# Mutating a helical minibinder against a TusA family sulfurtransferase

The starting design is a 63-residue minibinder whose three helices rest against a helix and neighboring strands of its target, a sulfurtransferase TusA family protein from Hyphomicrobiales.

Target sequence: MMDEAEATRGADADRFLDARGIACPLPVLKARKHLAGMAPGERLRVEATDPMAAIDLPHLCQEDGHLLVRQERFEEAGRTILRFVIERGTRVAQSD

Starting binder: QPSYEEALESAIRKNGGSEIFLKKLYKKDPKKAKEILRTLFEMSEGNPEIEAFAYYLRYELEN

Predicted complex (target, then binder):
């Protein structure tokens, strides 16, 4: 079950969250849930189309102690996509 | 379609933590905070709630 890791897109990520077409607050809630279940040092790639993700995901990283490794913006099929690569920090997750 | 005031009130109510975060970021790294705000403006076309919130945030950061 390592197909996403073998796809090489976003080569720095161990897991992928597709949050395109999903409105706030769901992208940040889903990202927080994924990160809470990941080991420290593992990386999550998140792709979102809600503009609020540009604030919310950096905020999540600071609040929960994760590293925002990279943030990119690109166009796909007429939509602007925000891509985040987040490295799970060492702090114990508080959310369920 | 909501009024400007209704859209703004909704955005503020939903995004208080992000507003506080951006204000703190602006004090430490204003260039990054402005880049985030610019992204919000550039992606807000056709979304009055996001557009209203982006203008509100710009005002708050400048004052």

The binder's Asn15, Leu40, Ile50 and Phe53 gather around target Met52. On the first helix, Ser18 hydrogen-bonds to target Asp56, and Phe21 lies against target Ile55, Pro58, His59 and Gln62. On the second, Ile36 and Thr39 meet target Ala54, Met43 reaches the strands, and Glu42 forms a salt bridge with target Arg73.

All structures here, and all verdicts on binding, come from computation rather than measurement.

## I36L and E42M

What do I36L and E42M do to the second helix?

Prediction: The variant ranks better and becomes the parent sequence. Leu36 touches target Pro58, where Ile36 met Ala54 and Ile55. Met42 rests against target Arg73 without the salt bridge, and binder Ser18 loses contact with target Ile55. Better packing may offset the lost charge pair, but neither mutation is tested alone.

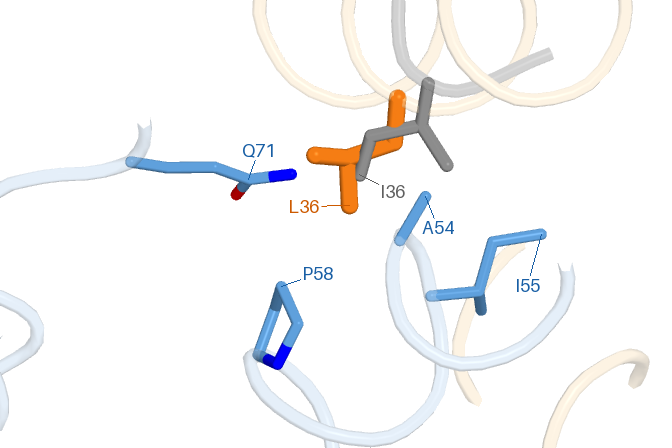
I36L near target Ala54, Ile55, Pro58 and Gln71, with the old side chain gray, the new one orange and target residues blue. Each close-up shows one of several predicted models, with close polar atoms joined by dashes; the discussion ignores those that don't recur across predictions.

## T39E and F53Y

How does the more polar pairing of T39E and F53Y fare?

Prediction: It ranks worse and is dropped. Glu39 turns the parent's hydrogen bond from Thr39 to target Arg73 into a salt bridge, but leaves target Ala54. Tyr53 stays on target Met52, and binder Met43 gains contact with Arg73. The cost may be the lost Ala54 contact or a hydroxyl in nonpolar surroundings.

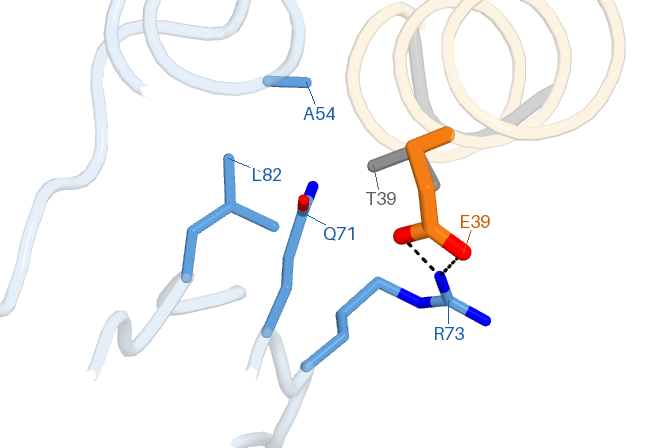
T39E beside target Ala54, Gln71, Arg73 and Leu82.

## S18R and L36F

What comes of larger side chains through S18R and L36F?

Prediction: A large loss is predicted. In the parent, Ser18 bonds to target Asp56 and Leu36 meets target Pro58. The variant cannot be placed reliably on the target, so crowding is only a guess.

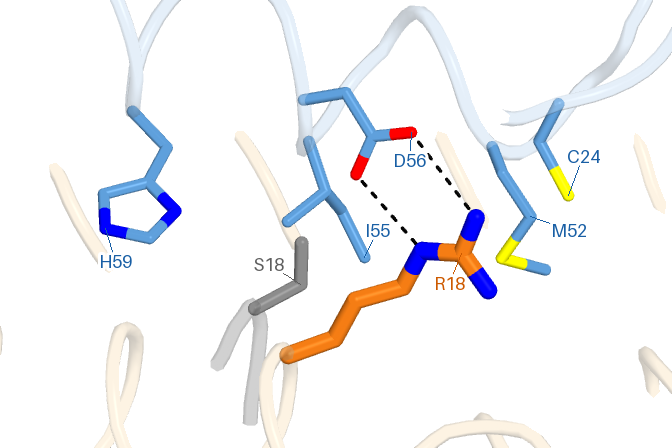
S18R with target Cys24, Met52, Ile55, Asp56 and His59.

## N47Y

What does N47Y do in a binder loop?

Prediction: The mutation is computed to be unfavorable. Asn47 has no consistent partner on the target, whereas Tyr47 reaches target Pro51. The contacts do not explain the loss, and Asn47 stays.

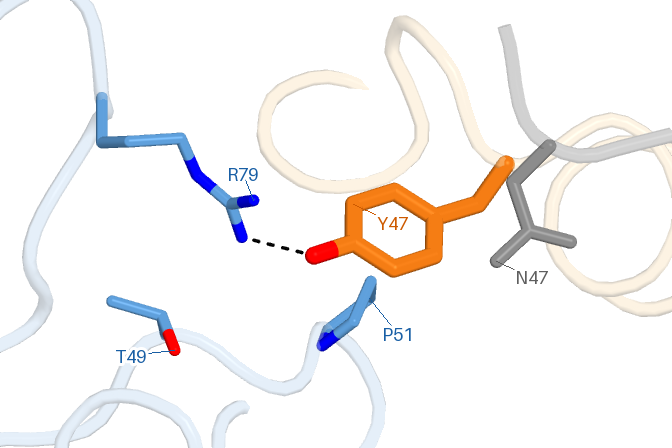
N47Y near target Thr49, Pro51 and Arg79.

## F21M and F53H

What happens when F21M and F53H replace two phenylalanines?

Prediction: Predicted binding is far weaker. The original rings cover the target helix, Phe21 around Pro58 and Phe53 at Met52, and the variant has no dependable pose. Flexible methionine and polar histidine may cover these surfaces less well.

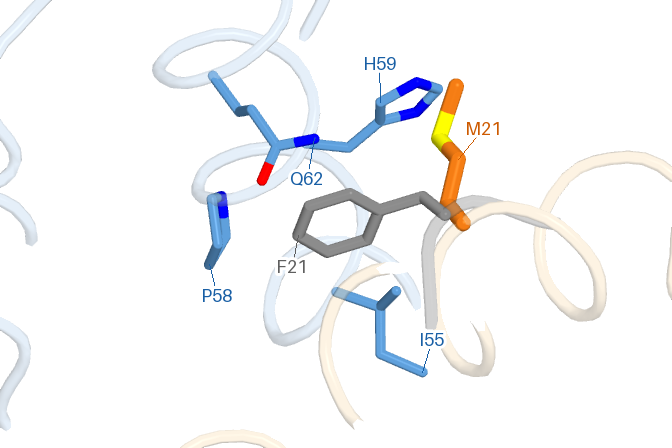
F21M, laid onto the parent's pose, with target Ile55, Pro58, His59 and Gln62.

## S18Y and T39F

How do two new aromatic rings, S18Y and T39F, affect the design?

Prediction: It ranks far worse. Ser18 and Thr39 supply the parent's hydrogen bonds to target Asp56 and Arg73, respectively. The variant's placement is uncertain, but the rings may be too bulky for these sites.

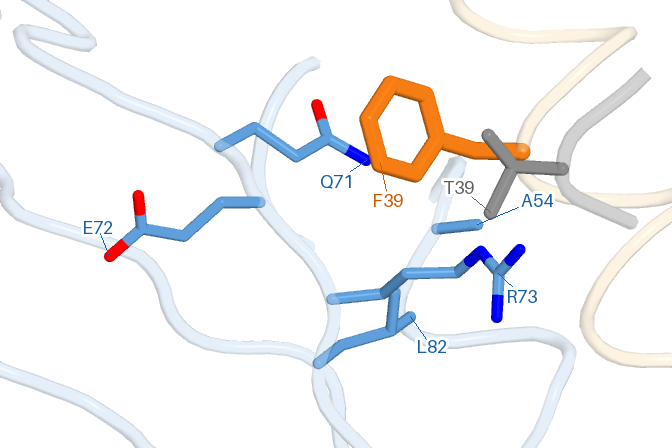
T39F among target Ala54, Gln71, Glu72, Arg73 and Leu82.

## F21I

What does F21I do on its own?

Prediction: It is predicted to weaken binding greatly. Phe21 spans target Ile55, Pro58, His59 and Gln62, and with isoleucine no convincing complex emerges. This single mutation suggests that hydrophobicity is not enough here, and that the ring's reach or flat face matters.

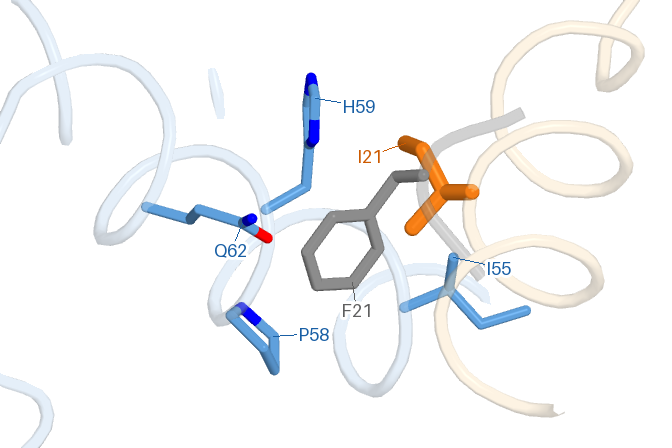
F21I beside target Ile55, Pro58, His59 and Gln62.

## L40N and F53V

Where does a variant with L40N and F53V rank?

Prediction: It ranks far worse than the parent sequence. Leu40 and Phe53 both meet target Met52, and Leu40 also touches target Pro51. The new contacts are unresolved, though a polar amide and a shorter side chain plausibly erode this nonpolar cluster.

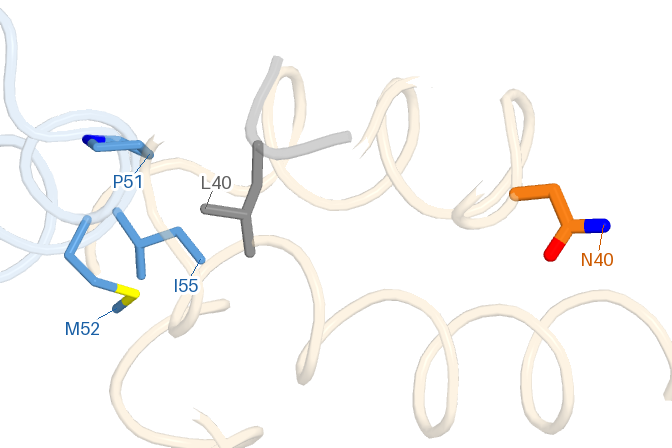
L40N, laid onto the parent's pose, with target Pro51, Met52 and Ile55.

## T39N and L40F

What follows from the adjacent mutations T39N and L40F?

Prediction: The pair is computed to be strongly unfavorable. Asn39 touches target Leu82 in place of Ala54 and Arg73. Phe40 keeps target Pro51 and Met52 and adds Ile55, which binder Leu22 now also reaches, while binder Ile50 loses Met52. The ring may disturb its neighbors, or the lost Thr39 contacts may be responsible.

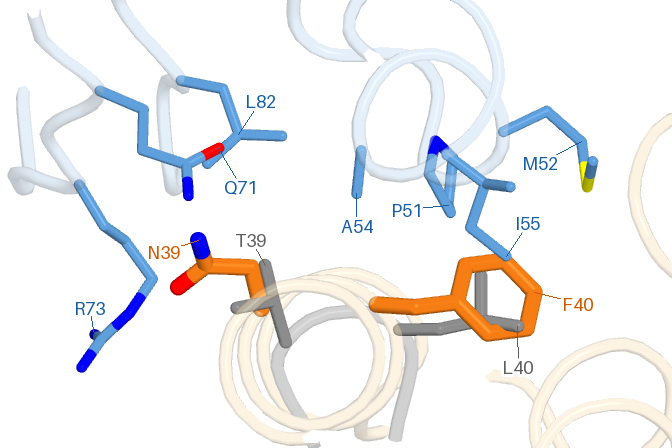
L40F and T39N with target Pro51, Met52, Ala54, Ile55, Gln71, Arg73 and Leu82.

## M42D

What is the effect of a negative charge through M42D?

Prediction: Predicted binding is stronger, and M42D joins I36L in the parent sequence. Like Met42, Asp42 lies against target Arg73, but it also forms a salt bridge. The starting glutamate offered only the bridge and methionine only the packing, so the short acid may benefit from combining them.

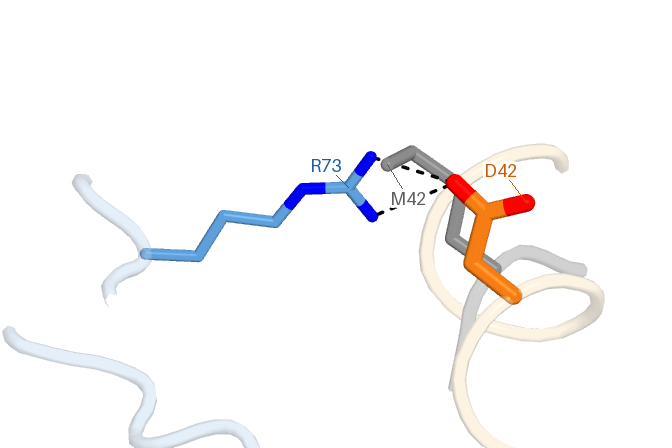
M42D next to target Arg73.

## S18I and T39F

How does this parent respond to S18I and T39F?

Prediction: The result is a large predicted loss. Isoleucine lacks the hydroxyl that Ser18 offers target Asp56, and phenylalanine adds bulk where Thr39 meets target Ala54. Either could explain why the variant finds no clear position on the target.

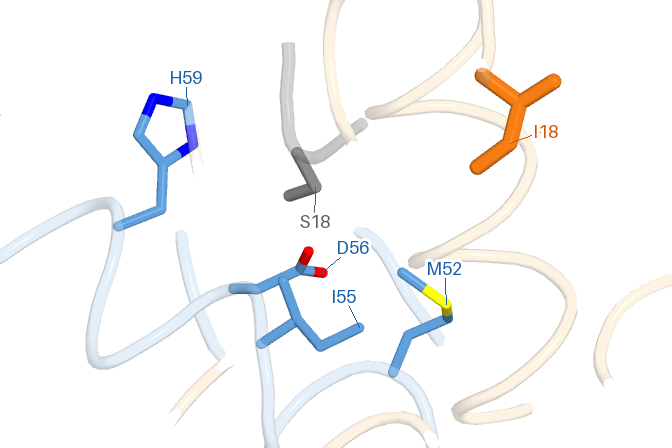
S18I, laid onto the parent's pose, with target Met52, Ile55, Asp56 and His59.

## L40A and I50M

What if L40A shortens one side chain while I50M lengthens another?

Prediction: The variant ranks far worse. Leu40 and Ile50 both sit against target Pro51 and Met52, and their replacements cannot be located with confidence. Methionine may be unable to fill the space that alanine leaves.

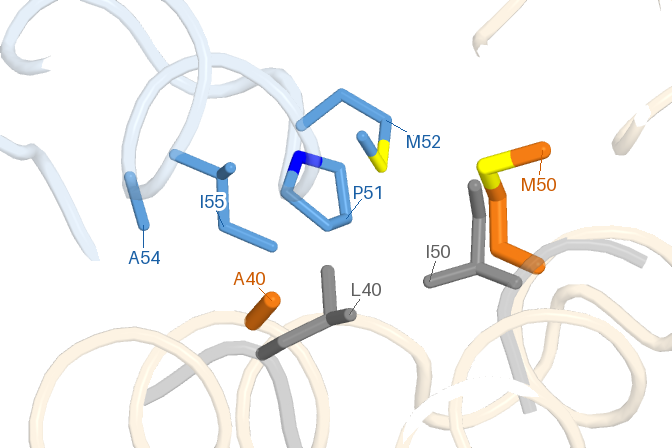
L40A and I50M near target Pro51, Met52, Ala54 and Ile55.

## S18F and M43A

What do S18F and M43A do together?

Prediction: They are predicted to weaken binding sharply. The pair removes both the Ser18 hydroxyl facing target Asp56 and the long Met43 side chain that touches target Thr49, Pro51, Thr80 and Leu82. No trustworthy pose results, and the two effects cannot be separated.

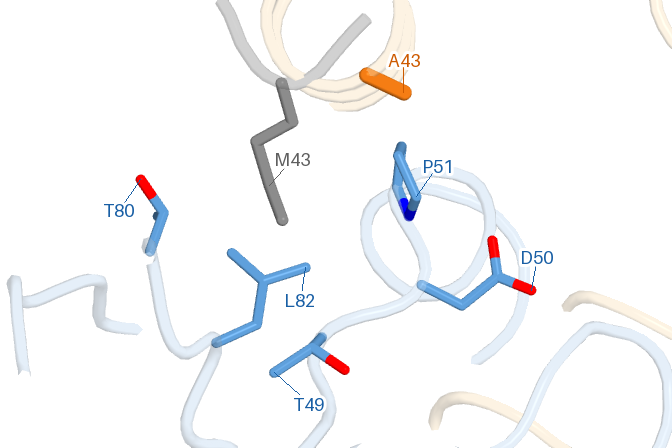
M43A, laid onto the parent's pose, with target Thr49, Asp50, Pro51, Thr80 and Leu82.

## S18A and L57A

How do two alanines, S18A and L57A, compare with the parent?

Prediction: Predicted binding is much weaker, and the binder's placement becomes unclear. Alanine is unlikely to crowd position 18, which points to the bond to target Asp56 as a possible cause. However, Leu57, which only grazes target Ile55, might support the binder's own fold.

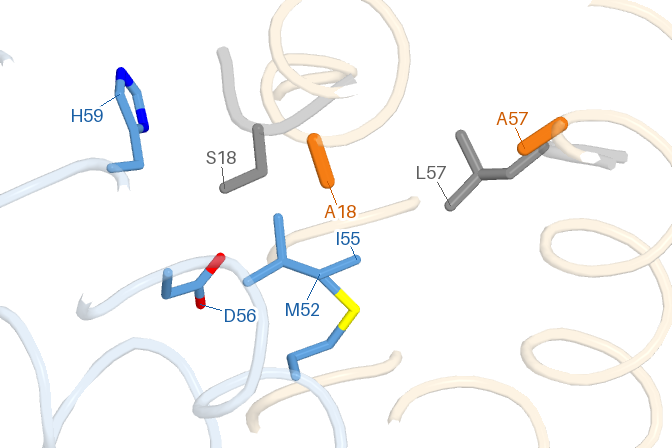
S18A and L57A, laid onto the parent's pose, with target Met52, Ile55, Asp56 and His59.

## N15L and G17L

What happens when N15L and G17L add leucines to the first helix?

Prediction: The combination is computed to be highly unfavorable. In the parent, Asn15 rests on target Met52 and Gly17 brushes target His59. The variant has no reliable pose, so its contacts offer no explanation.

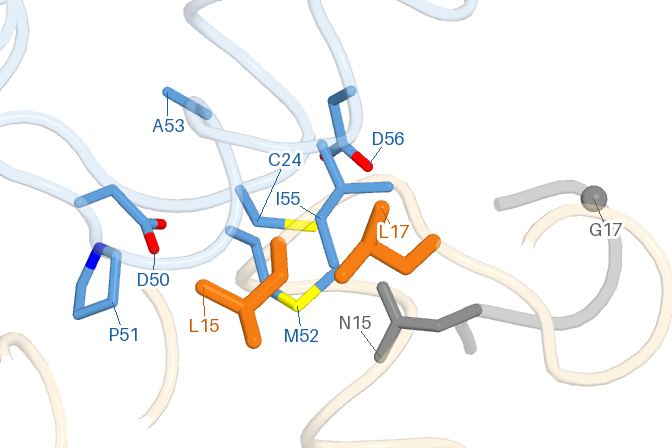
N15L and G17L with target Cys24, Asp50, Pro51, Met52, Ala53, Ile55 and Asp56.

## N15M and F21T

How does the design fare with N15M and F21T?

Prediction: A large loss is predicted, with no settled binding arrangement. Methionine replaces Asn15 at target Met52, and small, branched threonine replaces the ring lying along the target helix. The F21I result makes position 21 a likely cause, though N15M may contribute.

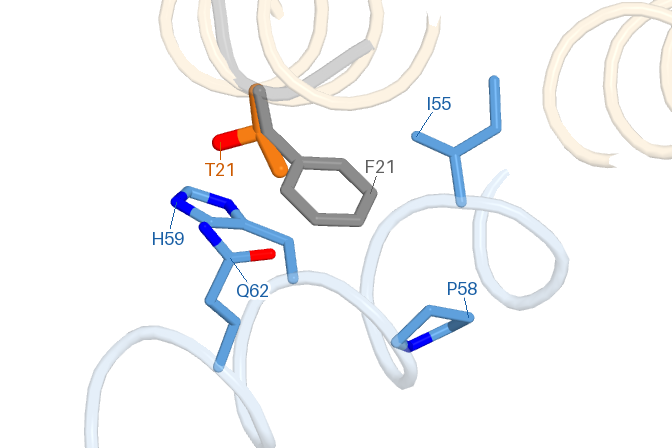
F21T, laid onto the parent's pose, with target Ile55, Pro58, His59 and Gln62.

## I12K and K32R

What do the basic residues of I12K and K32R bring?

Prediction: They bring a predicted gain, and both are kept. Lys32 only skims target Gln71, while Arg32 hydrogen-bonds to it, perhaps helped by arginine's longer reach and multiple donors. Binder position 12 has no consistent target contact before or after, but an indirect contribution cannot be excluded.

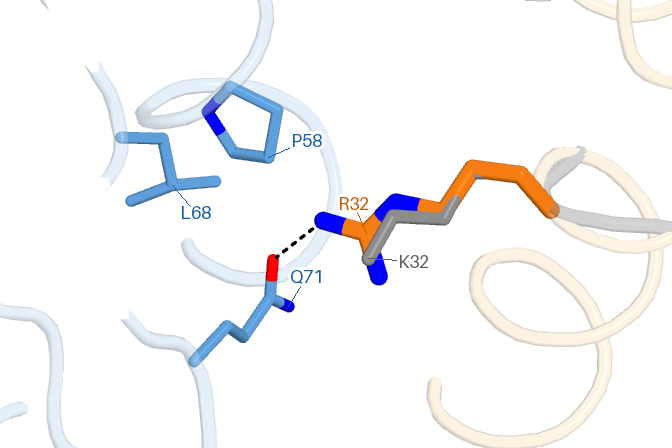
K32R near target Pro58, Leu68 and Gln71.

## The design with I12K, K32R, I36L and E42D

This last variant is the best overall. It ranks far better than the starting design, and its interface is predicted with confidence.

Final binder: QPSYEEALESAKRKNGGSEIFLKKLYKKDPKRAKELLRTLFDMSEGNPEIEAFAYYLRYELEN

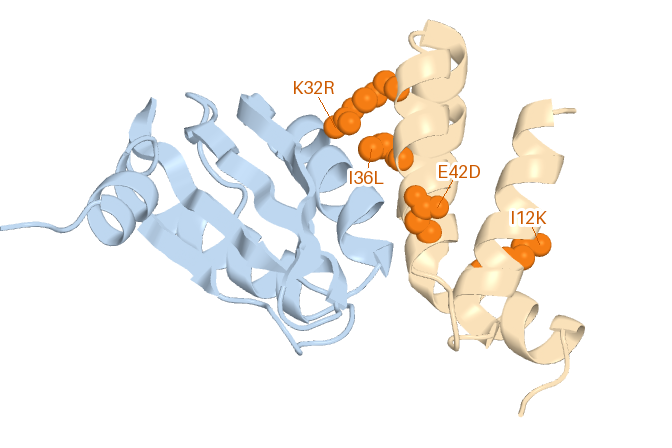
The final complex, with the target pale blue, the binder pale orange and side chains that differ from the start as orange spheres.

## What this target wants from a binder

The predictions favor nonpolar cover for target Pro51 and Met52, supplied by binder Leu40, Ile50 and Phe53, with Asn15 alongside and a long Met43 extending to the strands. Farther along the target helix, they favor an aromatic Phe21, the core residue with the most direct evidence, while Leu36 shares its contact with target Pro58.

Around this core, the best-ranked design places small Ser18 at target Asp56, compact Thr39 at target Ala54, acidic Asp42 at target Arg73 and the donor Arg32 at target Gln71. Of these, only aspartate's advantage over methionine is isolated by a single mutation.

The predictions argue against replacing Phe21 and, on the evidence of paired mutations, against removing the Ser18 hydroxyl, enlarging Thr39, or making the cluster around target Met52 smaller, bulkier or more polar. An extra contact alone is no reason to keep a mutation: Tyr47 adds one, yet predicted binding is weaker.